Target, a DUF695 domain-containing protein from Cytophagales: MNLERYPIKASADFQEFKFISIGPKGEIKKMVRFTEMPVADSVLRIYNLAFGDYSEEKENLIDDLIVSDNKDPQRILATVAEAVITFTNKRPGAFVFAQGNTPARARYYAMGVAANLPELEKMFDIWGTLDGNGWELFQRNRRYEALLAKRR

Starting binder, a nanobody of 122 residues: EVQLVESGGGVVQPGGSLRLSCAASGFLSEFVNLYWYRQAAGIERELIASIELDGGTNYVDSVKGRFTISRDNSENTMYLQMNSLRAEDTGLYYCASLKLLVGTGGKSTIYWGQGTLVTVSS

Folding the sequences together gives this model.
């Protein structure tokens, strides 16, 4: 059973996904952006996931340092998971790399994976790293600094 | 900071076998992808085999079925088993590794070994 999520709007190239968080603080514009990481391997595809608040006035820059609170973290994280699934549907074998700019953001991403794990593990292999010096298969209740998911 | 050291090269007759090793100074689990490249005299270094974090392997057609890449995380060593060697397999063999740099906005780097020479001659 899927968790409740917000409607998303994808860009023409399916690399940007926008949605609106609705709650006590009003409408907060959110974006997920996938950017291909430069690697020396033409077969391996790795995409950096950036997520946060955006405004049209700031040339679509994502503010990934602000933690907005519409009391909807589970709904937001389910929406981000949907964006990852949609992005990778046409990209079998692609890796998605997500890291938090702060320890709080890193925990937020790990919470999102844990809450959506029944759906995600059907389609992805998922790893976490505690310090950048080793990737392990994702485990609940670990303080991962970054996450890596490969679409099967 | 990361060092990769190849070994196992040498002289072998056509049809023979060699096993190359690539020992890492850190843990192999640091790397999202590991590679073997080879370089024959006078040409550019070419990728011949790779193994991903999940164990998925890729090979160029010229070595498929004859070469097998593998990794042993407990020994921090990657291997290339080379069977049915041919004269055109002669060259300098390099291992390489790809590390994602956490905390740097999505950057990566590649580390190279020094190379080990394989000579296939009668």

The site spans target strands bearing Phe95, Phe97, Gln99, Trp127 and Lys150, along with loops around Met37 to Leu44 and Gly132 to Trp135. Numbering is sequential along each chain and follows no antibody scheme. All structures and outcomes here are computed, and none has been checked by experiment. Each design mutates the parent sequence, meaning the best binder so far.

Problem: In CDR2, Asp54 forms a salt bridge with target Lys150 and rests against Trp127, close to the like charge of Asp125. How does the D54Y design stack up against the parent sequence on predicted binding?

Solution: Far behind it, with no dependable bound pose. Tyrosine removes the repulsion from target Asp125, but the lost salt bridge and added bulk probably cost much more.

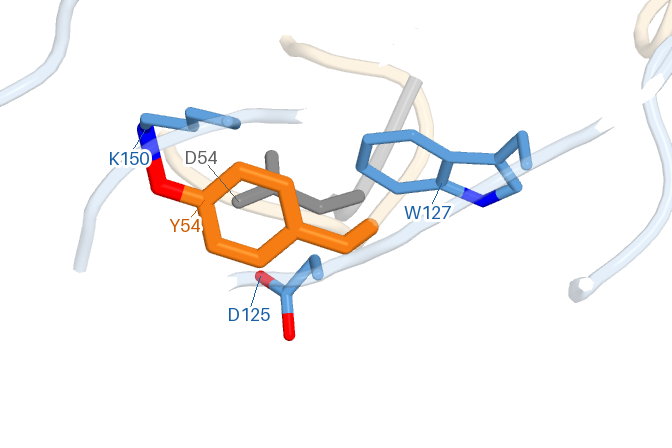
D54Y near Asp125, Trp127 and Lys150, with the old side chain gray, the new one orange and target residues blue. These views use one predicted model apiece and draw its polar contacts as dashes; the description keeps to bonds found in a majority of the models.

Problem: Ser29 in CDR1 shares a backbone-to-backbone hydrogen bond with target Trp135. Would you expect S29L to help this binder engage the target?

Solution: No, it should hinder engagement severely, and the modelled placement becomes uncertain. Leucine has the same backbone atoms, so its larger side chain may keep the two chains from approaching closely enough to pair.

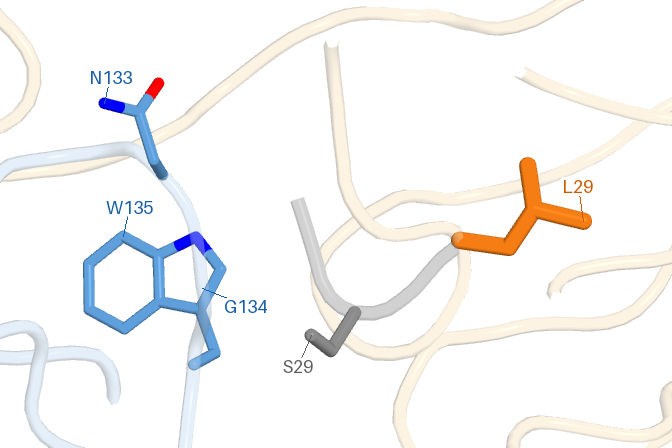
S29L overlaid on the parent pose, beside target Asn133, Gly134 and Trp135.

Problem: Val102 in CDR3 nestles against target Gly132, Glu145 and Ala146. In which direction does V102A shift predicted affinity?

Solution: Downward; affinity likely drops. Alanine only grazes target Gln99 and Glu145, and seems too small to fill the space. Elsewhere, binder Leu100 loses target Met37, while binder Ile110 picks up target Ala40.

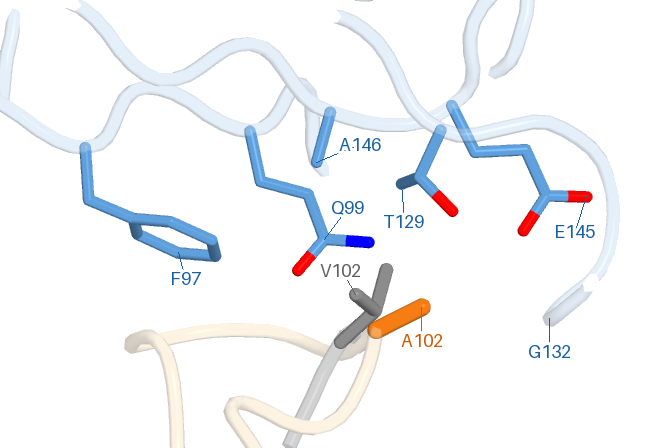
V102A among target Gln99, Gly132, Glu145 and Ala146.

Problem: Ser108 in CDR3 hydrogen-bonds to the backbone of target Pro38. How does S108R compare with the parent sequence on predicted binding?

Solution: It falls far behind, and no reliable complex emerges. Serine can bond to a backbone at close range, where a long, charged arginine probably has no room.

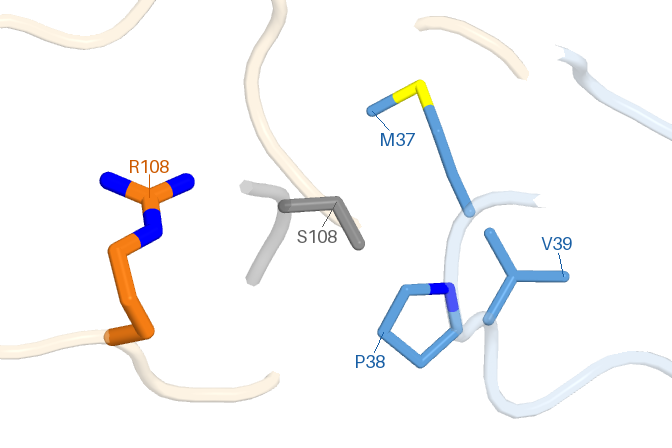
S108R overlaid on the parent pose, beside target Met37, Pro38 and Val39.

Problem: Glu52 in CDR2 lies against target Leu44 and makes a salt bridge with Lys150. Would you expect E52K to help engagement?

Solution: No, it should hinder it greatly. The binder has no convincing pose, plausibly because reversing the charge turns attraction to target Lys150 into repulsion.

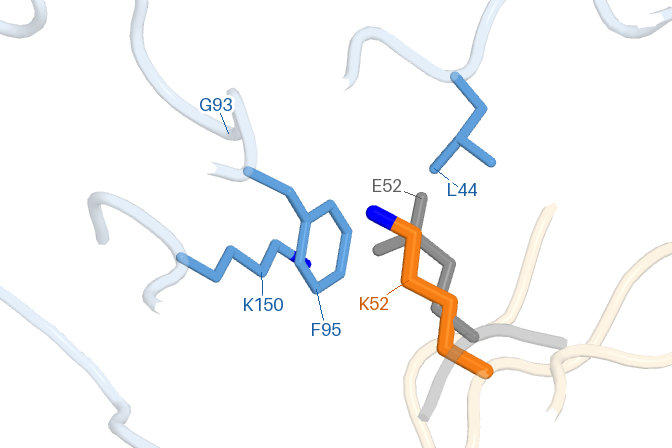
E52K overlaid on the parent pose, near target Leu44, Phe95 and Lys150.

Problem: Glu30 in CDR1 leans on target Asn133. Which way does E30Q move predicted affinity?

Solution: Upward; affinity likely rises, and E30Q joins the parent sequence. Glutamine touches the same residue, so the contacts do not explain the gain. A neutral amide of similar length may be easier than a carboxylate to withdraw from water at this loop.

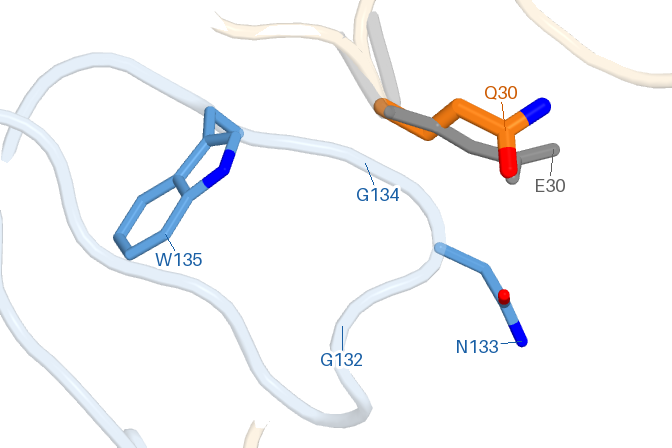
E30Q beside the target loop from Gly132 to Trp135.

Problem: Binder Ser29 pairs with the backbone of target Trp135, while binder Glu52 meets target Leu44, Phe95 and Lys150. How does a design with S29L and E52N stack up on predicted binding?

Solution: Far behind the parent sequence, without a trustworthy pose. Asparagine cannot keep the salt bridge to target Lys150, but S29L is already very damaging alone, so the cost of E52N is unknown.

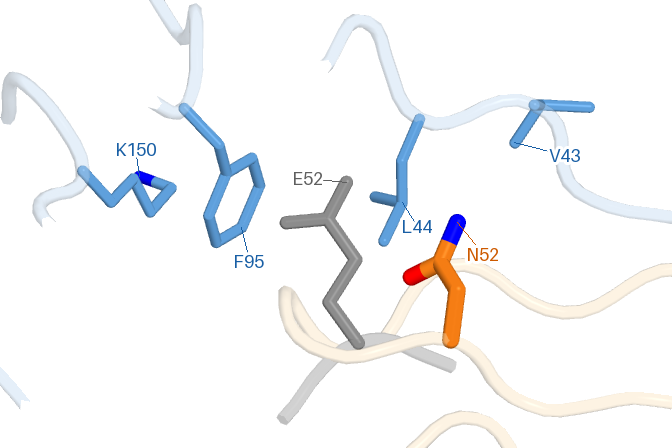
E52N near target Val43, Leu44, Phe95 and Lys150.

Problem: In CDR1, Val32 sits against target Ile46, Phe95 and Leu148, and binder Tyr35 touches and hydrogen-bonds to target Asp41. Would you expect V32N with Y35M to help engagement?

Solution: No, the pair should hinder it badly, leaving the bound arrangement unresolved. Asparagine brings a polar group to a greasy patch, and methionine lacks the tyrosine hydroxyl. Either mutation or both could be responsible.

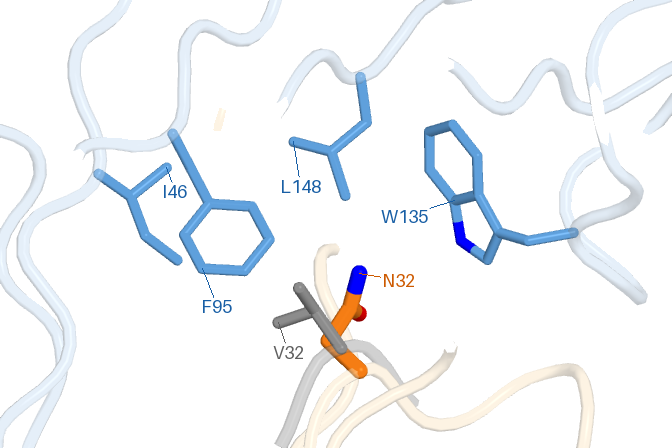
V32N near target Ile46, Phe95, Trp135 and Leu148.

Problem: Binder Val102 still contacts target Gly132, Glu145 and Ala146. In which direction does V102Y shift predicted affinity?

Solution: Downward; affinity likely drops. Tyrosine trades those partners for target Thr129, and binder Gln30 and Lys99 both lose hold of target Asn133. Since alanine also does worse, this spot appears to suit a side chain of about valine's size.

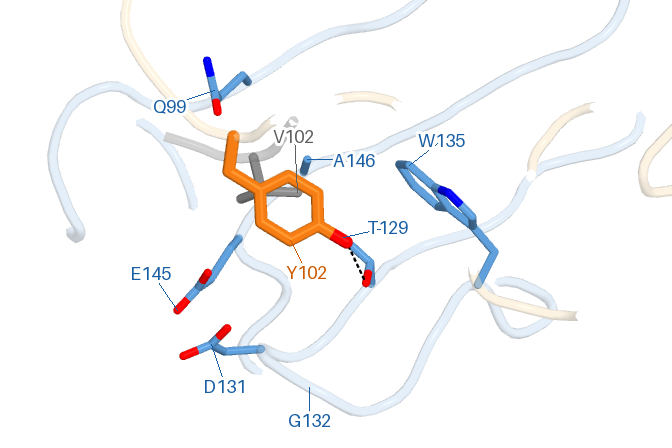
V102Y among target Thr129, Gly132, Glu145 and Ala146.

Problem: Leu53 in CDR2 rests on target Trp127 and Trp135. How does L53N measure up to the parent sequence on predicted binding?

Solution: It trails far behind and cannot be placed with confidence. Asparagine is close to leucine in size, which suggests that the two indole rings need a nonpolar partner.

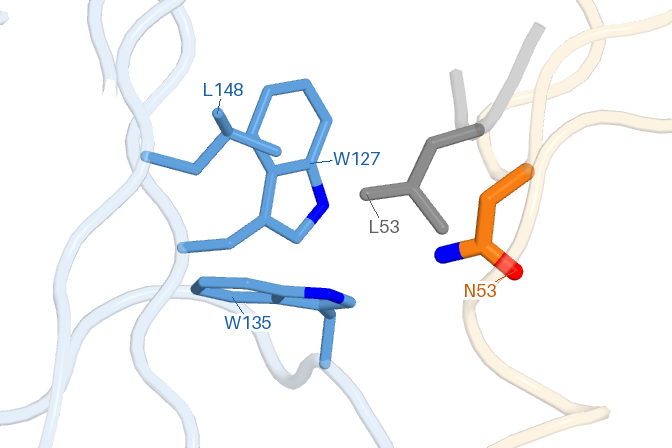
L53N overlaid on the parent pose, near target Trp127, Trp135 and Leu148.

Problem: In CDR3, Leu100 presses on target Met37, Ile46 and Phe97, and binder Val102 on target Gly132, Glu145 and Ala146. Would you expect L100N with V102N to help engagement?

Solution: No, it should suffer greatly, and no credible pose results. Burying polar amides in place of hydrocarbon is probably costly, though this design cannot apportion the loss between the mutations.

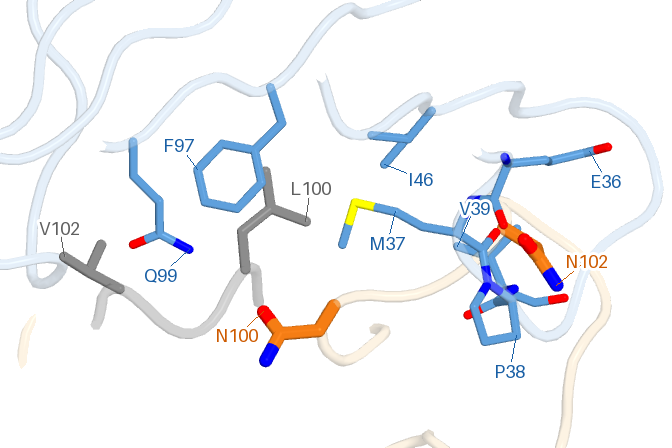
L100N and V102N overlaid on the parent pose, with target Met37, Ile46, Phe97 and Gln99.

Problem: Gly56 in CDR2 makes no consistent contact with the target. Which way does G56K move predicted affinity?

Solution: Upward; affinity likely rises, and G56K is carried forward with E30Q. The new lysine only brushes target Lys150, a like charge, so direct contact does not account for the gain. Replacing a flexible glycine may steady the loop.

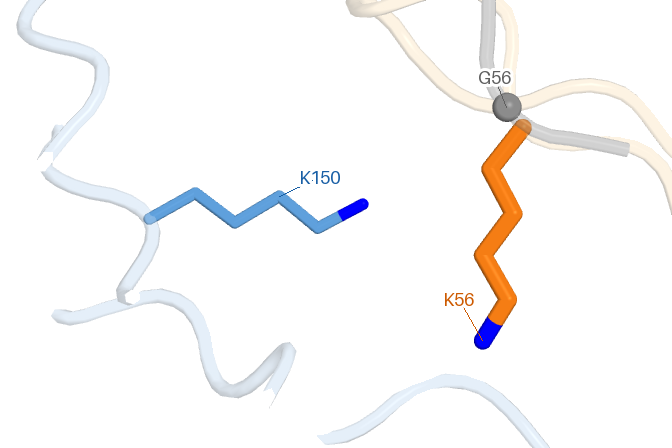
G56K beside target Lys150.

Problem: In CDR3, Gly106 skims target Met37, Asn48, Phe97 and Gln99, while binder Ile110 has no lasting contact. How does G106P with I110T stack up on predicted binding?

Solution: Ahead of the parent sequence, which takes on both mutations. Proline settles against target Asn48, while threonine stays off the interface. Binder Thr104 gains a backbone hydrogen bond to target Gln99, and binder Val32 loses target Ile46. Proline may stiffen CDR3 in a useful shape, but neither mutation is tested alone.

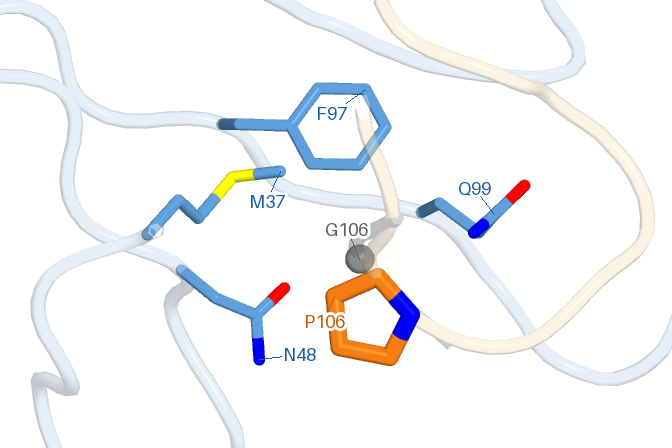
G106P near target Met37, Asn48, Phe97 and Gln99.

Problem: Gln30 in CDR1 lies against target Asn133. Would you expect Q30S to help engagement?

Solution: No, it should hinder it. Serine keeps the contact and even adds a hydrogen bond to the backbone of target Asn133, so the contacts leave the loss unexplained. Taken with the glutamate comparison, this suggests a preference for a side chain that is both long and neutral.

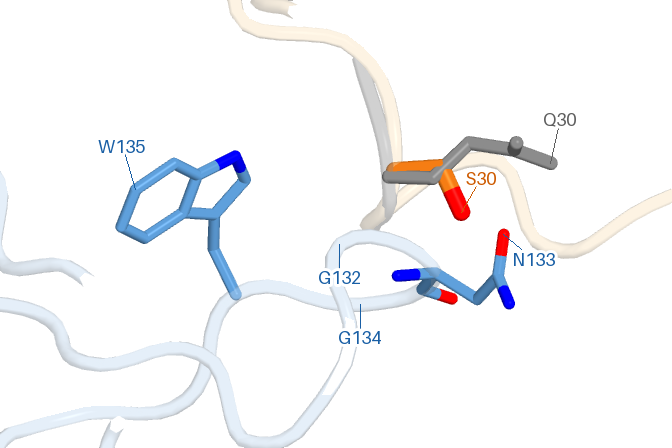
Q30S beside the target loop from Gly132 to Trp135.

Problem: Binder Leu53 contacts the rings of target Trp127 and Trp135. In which direction does L53F shift predicted affinity?

Solution: Downward; affinity likely drops. Phenylalanine keeps both partners and also reaches target Phe95 and Leu148, while binder Glu52 gains contact with that same Phe95. The wider contact does not explain a loss; perhaps the rigid ring strains a fit that suits leucine.

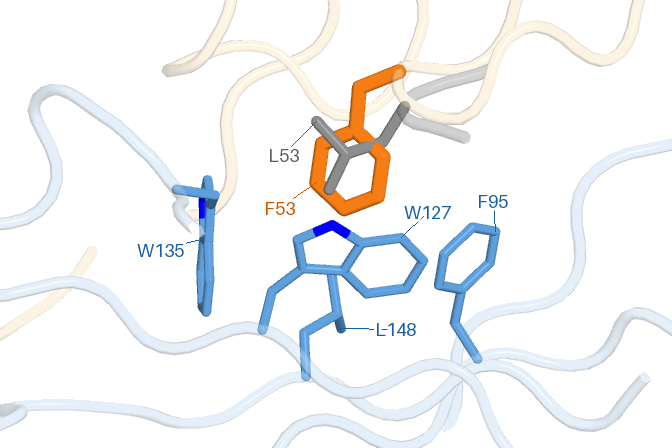
L53F among target Phe95, Trp127, Trp135 and Leu148.

Problem: Phe27 in CDR1 makes only glancing contact with target Asn133. How does F27Y compare with the parent sequence on predicted binding?

Solution: Roughly level, and the parent sequence keeps phenylalanine. Tyrosine touches target Asn133 just as lightly, so its hydroxyl probably finds little to do at the rim of the interface.

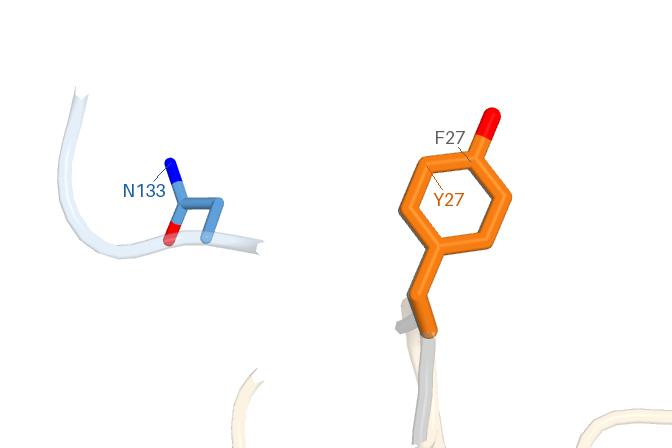
F27Y beside target Asn133.

Problem: In CDR3, Leu101 lightly touches target Phe97 and Gln99, and binder Pro106 rests on target Asn48. Would you expect L101F with P106A to help engagement?

Solution: No, it should hinder it severely. Phenylalanine reaches target Ile46, Phe97, Trp135 and Leu148, but alanine holds no steady contact, and binder Thr104 loses its bond to target Gln99. The ring may displace the loop, or losing proline may loosen it; the two effects cannot be separated here.

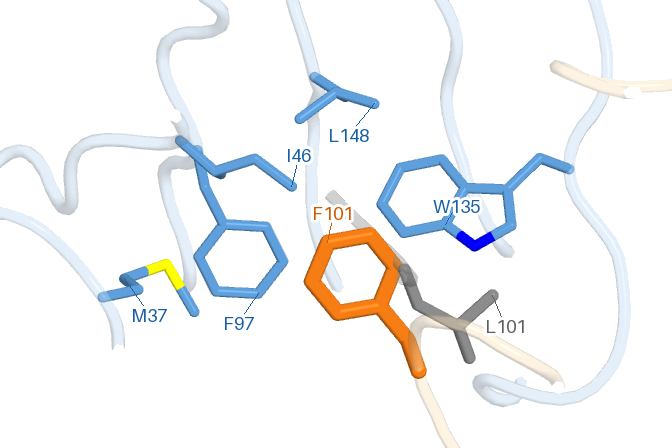
L101F with the old binder overlaid on the new pose, near target Ile46, Phe97, Trp135 and Leu148.

The best design overall carries E30Q, G56K, G106P and I110T. It is predicted to bind far better than the start, and its modelled interface is confident.

Its sequence: EVQLVESGGGVVQPGGSLRLSCAASGFLSQFVNLYWYRQAAGIERELIASIELDGKTNYVDSVKGRFTISRDNSENTMYLQMNSLRAEDTGLYYCASLKLLVGTGPKSTTYWGQGTLVTVSS

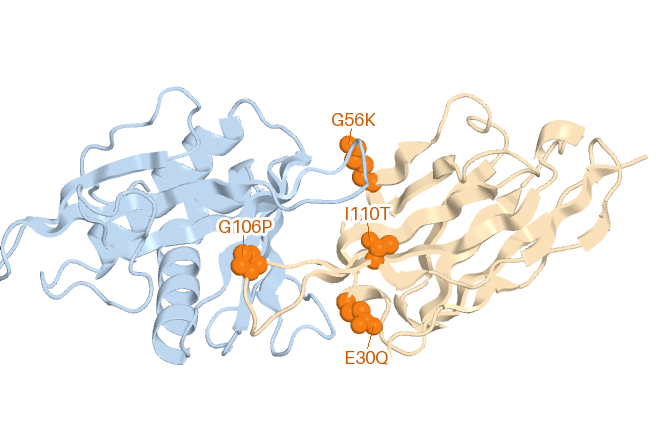
The whole final complex, with the target pale blue, the binder pale orange and side chains that differ from the start as orange spheres.

For this target, the predictions favor aliphatic side chains of moderate size on the nonpolar surfaces: binder Leu53 on target Trp127 and Trp135, and binder Val102 beside target Ala146. Aromatic replacements do worse at both positions, as do a polar residue at 53 and a smaller one at 102. Binder Val32 and Leu100 probably need to stay nonpolar too, though that evidence comes from paired mutations.

Around these patches, the predictions favor acidic binder residues at 52 and 54 facing target Lys150, small serines at 29 and 108 where the target backbone comes close, and neutral glutamine at 30 beside target Asn133. Lysine at binder position 56 is favored for unclear reasons, and binder Pro106 and Thr110 are favored as a pair. The best design also keeps hydrogen bonds from CDR1 to target Asp41, and from CDR3 to target Gln99 and Asn133. The changes to avoid are giving up the salt bridges, crowding the backbone contacts, and adding bulk merely to touch more of the target.